# Mutations in a nanobody designed against human carboxypeptidase Z

Target sequence, from human carboxypeptidase Z (CPZ): NPAGECHRPPAADSATCVDLQLRTCSDAAYNHTTFPNLLQHRSWEVVEASSEYILLSVLHQLLEGQCNPDLRLLGCAVLAPRCEGGWVRRPCRHICEGLREVCQPAFDAIDMAWPYFLDCHRYFTREDEGCYDP

Starting nanobody, numbered sequentially rather than by an antibody scheme: QVQLQESGGGLVQPGGSLRLSCAASGFTFDSYAMSWVRQAPGEGREWVSSISGSGGRTYYADSVKGRFTIARDNVKNTLYLLMDSLKSDDTAVYYCAKPYSRGYWFPFDYWGQGTQVTVSS

In silico complex, binder last:
């Protein structure tokens, strides 16, 4: 199936793609996002003051090995989801699940639980639904 | 009710030092890790440092490692950030943050009002 089809947000007046403006996400493979994001934040000010955004700075600074930068980019896909032609694309669930298995010991070592907003079933979709590899 | 009050900010020259304090009340302070987070003008909030409830484990962002020291006084219920070798990039509002759970230092559920640190010549 074509990559964007299984991932469509509801057809509505909110299908506007805007420039991605989070510096910690500047190395993402896409340049456009939309509001509300997958956590229902509605502005960059709200995103940039959020605990979820602060976690990206923690990930950038503390986690080693296979987690960096893949986990940070996974977080970017939730906070600034990829937007193409008025459609949100969601990242692949299996990438989230794989990273959770690999990265859990690193979170344990720094006294952190797996991030609650990286819910692999809530925000991430299957390959047969047109997901992308962040 | 949880209350966090930061103080000790101010204007300082590059290379200077400051000590920030955060007075905590309304919870069992020594049971919780505590953190400092900062926000520079035009930027999102950035994690700076965290310390375990006992003070035995500390964590630092790479940008401040070697220059900043997090500490706590569990008798006075006060969190500290000792900042040395300050640079202009350290200019920000600094926030004290309390985590939701006793076992982890993230995510945060309470914040102070912040204290301004300005590093300029």

None of these binders was made or assayed, and all structures and outcomes are computed predictions.

1. Mutating binder tyrosine 59 to tryptophan (CDR2) and phenylalanine 106 to methionine (CDR3) gave a probable loss in predicted affinity against the starting baseline. Tyr59 had rested on target Ile110 and hydrogen-bonded to Asp111, whereas Trp59 found no stable partner. Met106 kept target Leu55 but exchanged Ser51 and Met112 for Ile54. Binder Trp47 and Trp105 also lost contacts, and the pair was not kept.

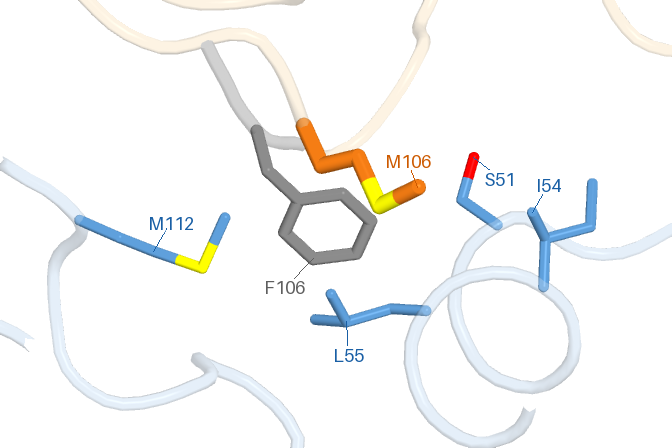
Binder phenylalanine 106 to methionine, with the old side chain in gray, the new one in orange and target Ser51, Ile54, Leu55 and Met112 in blue. Dashes in these pictures mark polar contacts in a single prediction; the text goes by what most predictions agree on, which may be fewer bonds.

2. The design with binder arginine 57 to histidine (CDR2) and phenylalanine 108 to leucine (CDR3) ranked far lower. Arg57 had formed a salt bridge with target Asp111 and a hydrogen bond to the Ala109 backbone, while Phe108 had lain against target Ile54. The mutant could not be placed reliably on the target. Histidine, shorter and mostly neutral, is unlikely to replace that salt bridge, although either mutation may have been responsible.

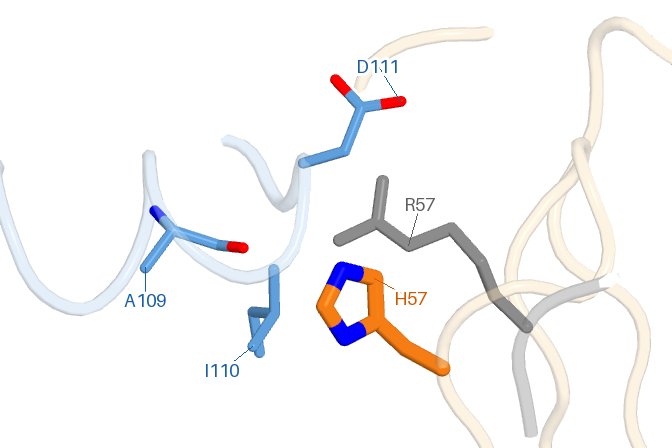
Binder arginine 57 to histidine, with target Ala109, Ile110 and Asp111.

3. Combining binder glycine 53 to serine (CDR2), tyrosine 59 to tryptophan and phenylalanine 106 to methionine improved the modelled interface, and all three entered the baseline. Met106 again touched target Ile54 and Leu55, but Trp59 now settled against target Leu62, Ile110 and Asp111. Only Ser53 distinguished this design from design 1. Like the glycine, it had no lasting target contact, so it may have acted by restricting the loop in a way that suited the larger ring.

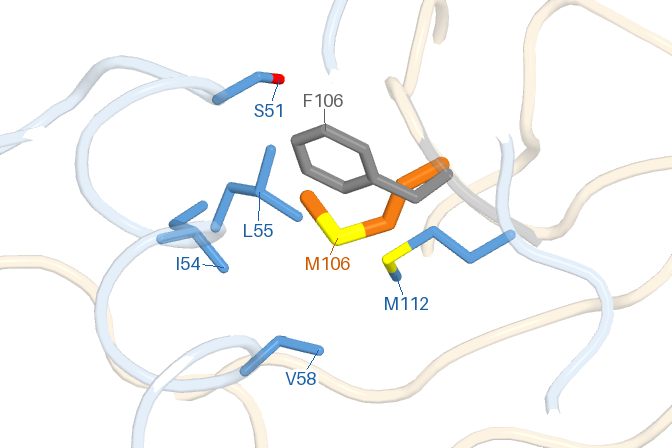
Binder phenylalanine 106 to methionine, among target Ser51, Ile54, Leu55, Val58 and Met112.

4. Predicted affinity was essentially unchanged by binder serine 53 to glycine together with tyrosine 100 to arginine and arginine 102 to serine in CDR3. None of these positions engaged the target before or after. Binder Trp59 lost target Asp111, binder Trp105 lost target Met112, and binder Met106 shifted from target Ile54 to Val58. Ser53 thus appeared dispensable in this combination, but the baseline stood.

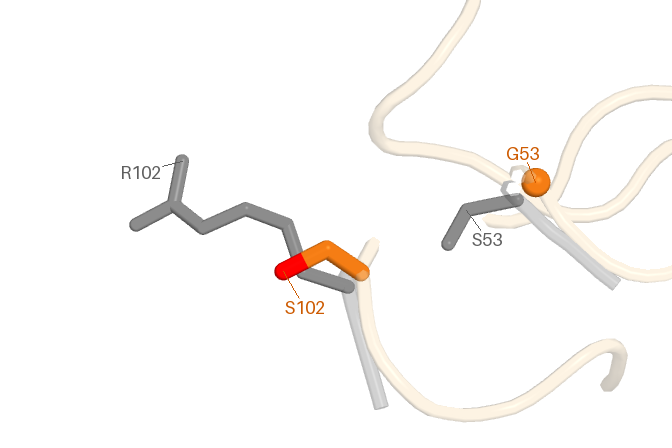
Binder serine 53 to glycine and arginine 102 to serine, with no target residue close enough to draw.

5. A large predicted loss followed binder alanine 33 to glycine (CDR1) with lysine 98 to arginine and arginine 102 to lysine (CDR3). Neither the old nor the new residues held the target, and charge was conserved. Binder Trp59 slipped off target Asp111, but that had also happened in design 4, so the contacts did not explain the result.

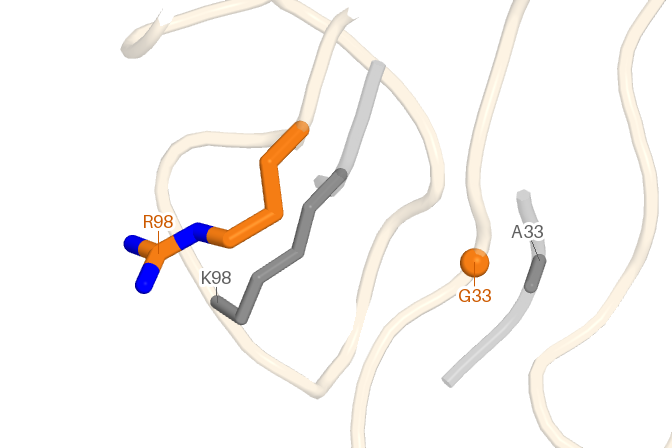
Binder alanine 33 to glycine and lysine 98 to arginine, with no target residue in range.

6. Reverting binder methionine 106 to phenylalanine, on its own, came out far behind in the prediction. The ring kept target Leu55, left Ile54 and reached Ser51, Glu52, Tyr116 and Phe117. Meanwhile, binder Trp105 lost target Val58 and binder Phe108 lost target Ile54. In this background the rigid ring may have gained its contacts at its neighbours' expense, and Met106 stayed.

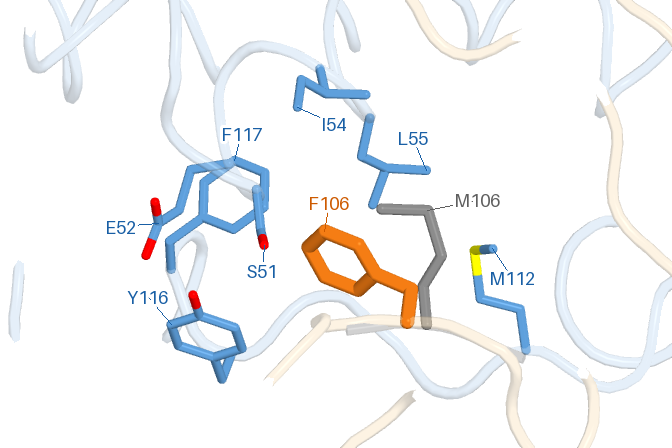
Binder methionine 106 to phenylalanine, with target residues including Ser51, Glu52, Leu55, Tyr116 and Phe117.

7. With binder serine 31 to aspartate and alanine 33 to glycine, both in CDR1, the design ranked slightly lower. Neither site touched the target steadily in either form. Binder Val37, Tyr100 and Met106 picked up target Ile54, Tyr116 and Val58, respectively, so additional contacts did not guarantee a predicted gain.

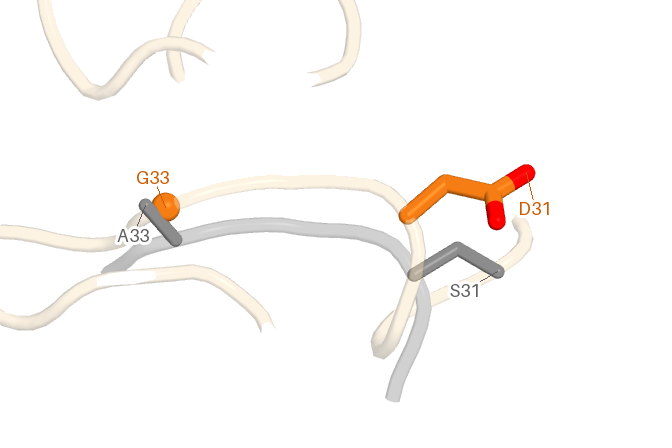
Binder serine 31 to aspartate and alanine 33 to glycine, with no target residue nearby.

8. Binder alanine 33 to glycine, serine 101 to threonine, arginine 102 to lysine, methionine 106 to phenylalanine and phenylalanine 108 to tryptophan together gave higher predicted affinity and a new baseline. The first three positions made no stable target contact. Phe106 traded target Ile54 for Ser51, Met112, Tyr116 and Phe117 while retaining Leu55, and Trp108 added target Ser51 to Ile54. Binder Asp62 gained packing against target Gln61, although binder Arg45, Trp59 and Trp105 lost some packing.

Unlike in design 6, position 108 held target Ile54 alongside Phe106. The two aromatic rings may therefore have suited this largely hydrophobic patch as a pair, though no design isolated that effect. The presence of Gly33 and Lys102 here also cast suspicion on Arg98 in design 5.

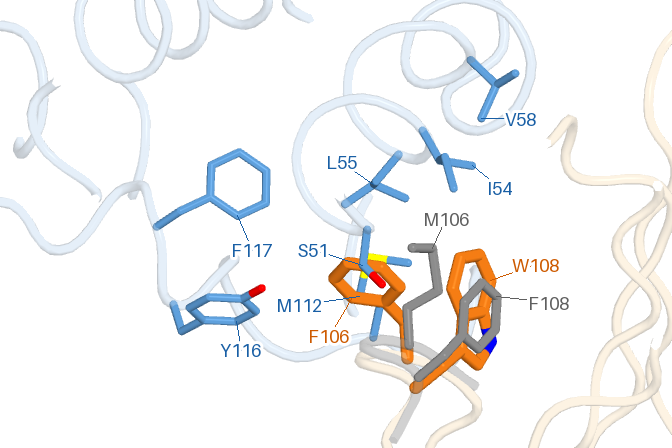
Binder methionine 106 to phenylalanine and phenylalanine 108 to tryptophan, with target residues including Ser51, Ile54, Leu55, Met112, Tyr116 and Phe117.

9. The modelled interface probably deteriorated with binder tyrosine 100 to lysine and threonine 101 to serine. These CDR3 positions lacked steady target contacts throughout, but binder Phe106 parted from target Tyr116, suggesting an indirect effect through the loop. Neither mutation was retained.

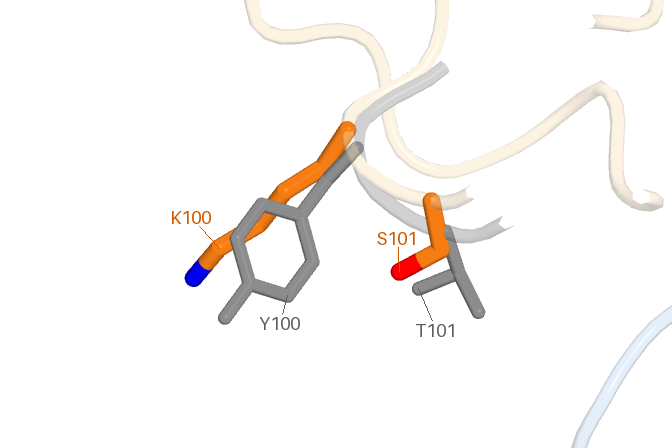
Binder tyrosine 100 to lysine and threonine 101 to serine, with no target residue close enough to show.

10. Binder tyrosine 100 to histidine alone came out level in the prediction. Neither ring engaged the target, and although binder Trp105 gained contact with target Asp111, the baseline was unchanged.

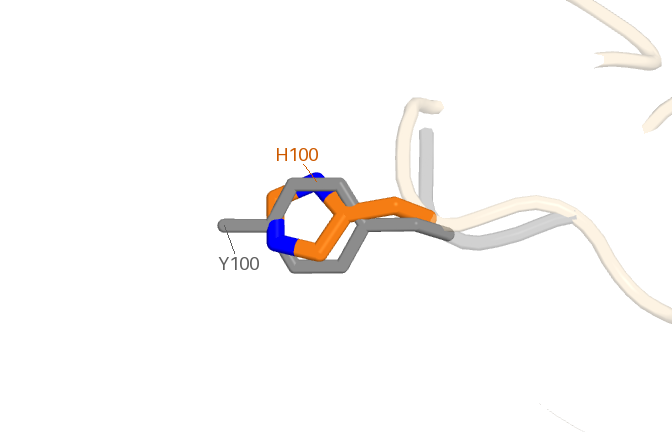
Binder tyrosine 100 to histidine, with no target residue in range.

11. Predicted affinity was far lower after binder serine 52 to asparagine and tryptophan 59 to methionine, both in CDR2. Ser52 had grazed target Asp111, whereas Asn52 had no stable partner. Met59 touched target Leu62 in place of Ile110 and Asp111. Contacts around target Gln61 rearranged, binder Trp47 lost target Val58, and binder Tyr104 lost target Asp111. A flexible chain may have covered this site less well than a broad ring, but the two mutations were not separated.

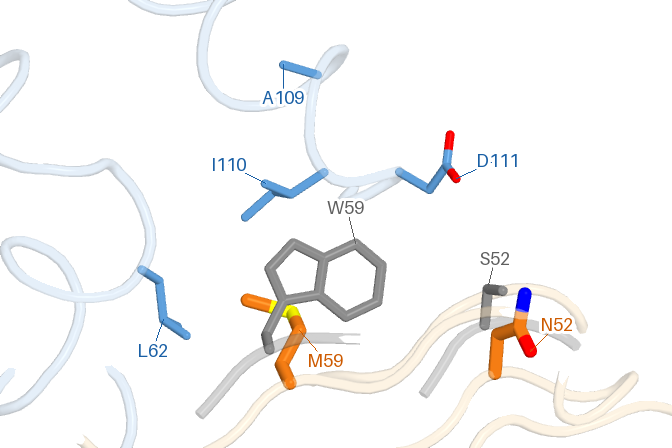
Binder tryptophan 59 to methionine and serine 52 to asparagine, with target Leu62, Ala109, Ile110 and Asp111.

12. By itself, binder serine 31 to aspartate produced a predicted loss. Neither residue made a lasting target contact. Binder Phe106 lost target Tyr116, as in design 9, though how a new charge in CDR1 would cause this was unclear.

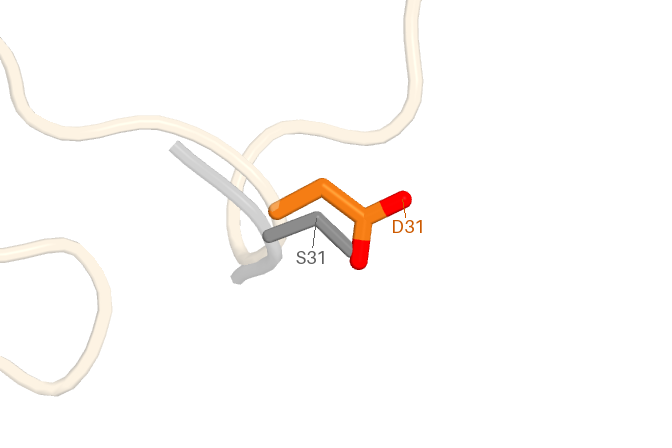
Binder serine 31 to aspartate, with no target residue nearby.

13. The design pairing binder serine 31 to aspartate with tyrosine 100 to histidine came out ahead in the prediction and became the baseline. Separately, the first mutation had ranked lower and the second had been neutral, so their effects were not additive. Neither site held the target and no contact changed elsewhere, which left the gain unexplained.

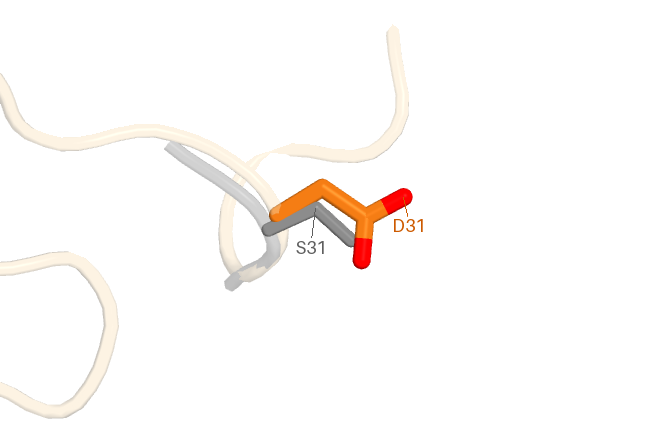
Binder serine 31 to aspartate, with no target residue close enough to draw.

14. Binder serine 52 to tyrosine (CDR2) with tyrosine 104 to methionine (CDR3) made the modelled interface deteriorate sharply. Tyr52 pressed against and hydrogen-bonded to target Asp111, which serine had only brushed. However, Met104 kept only Asp111 of the target Asp111, Met112 and Ala113 stretch that Tyr104 had covered, and binder Trp59 lost target Ile110 and Asp111. Bulk at position 52 may have displaced Trp59. Gains elsewhere, including a salt bridge from binder Glu43 to target Arg23, did not compensate.

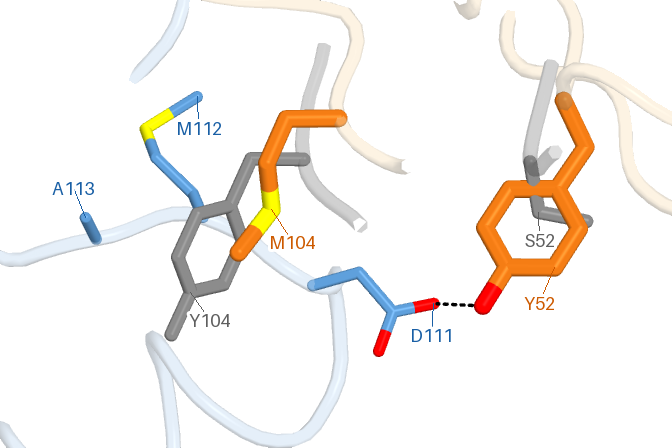
Binder tyrosine 104 to methionine and serine 52 to tyrosine, with target Asp111, Met112 and Ala113.

Design 13 was the best overall and ranked far higher than the start in the prediction. It carried Asp31, Gly33, Ser53, Trp59, His100, Thr101, Lys102 and Trp108, with the original Phe106 restored.

Final sequence: QVQLQESGGGLVQPGGSLRLSCAASGFTFDDYGMSWVRQAPGEGREWVSSISSSGGRTWYADSVKGRFTIARDNVKNTLYLLMDSLKSDDTAVYYCAKPHTKGYWFPWDYWGQGTQVTVSS

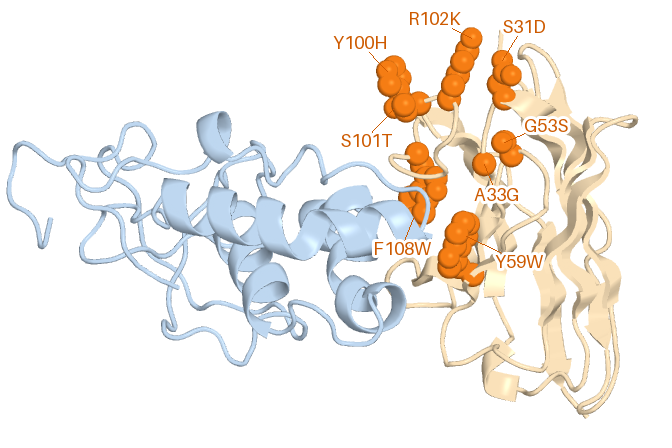
The final complex, with the target in pale blue, the binder in pale orange and side chains that differ from the start as orange spheres.

The predictions favored an aromatic CDR3 spanning the target's helices and adjoining loop. Binder Tyr104 covered target Asp111 to Ala113, while binder Trp105 lay against target Leu62 and Met112 and hydrogen-bonded to the Ile110 backbone. Binder Phe106, Pro107 and Trp108 together covered target Ser51, Ile54, Leu55, Met112, Tyr116 and Phe117. In CDR2, the preferred side chains were a long cation at 57 for target Asp111, a broad ring at 59 for target Ile110 and Asp111, and a small residue at 52. Framework Arg45, Trp47 and Asp62 completed the interface along target Ile54, Val58, Gln61 and Leu62.

The predictions disfavored combinations that removed the charge at binder position 57, enlarged residue 52, placed arginine at 98, or replaced the rings at 59, 104 or 108 with aliphatic chains. They favored choosing position 106, and noncontacting sites such as 31, 53 and 100, together with the rest of the sequence, since the same mutation could rank higher in one background and lower in another.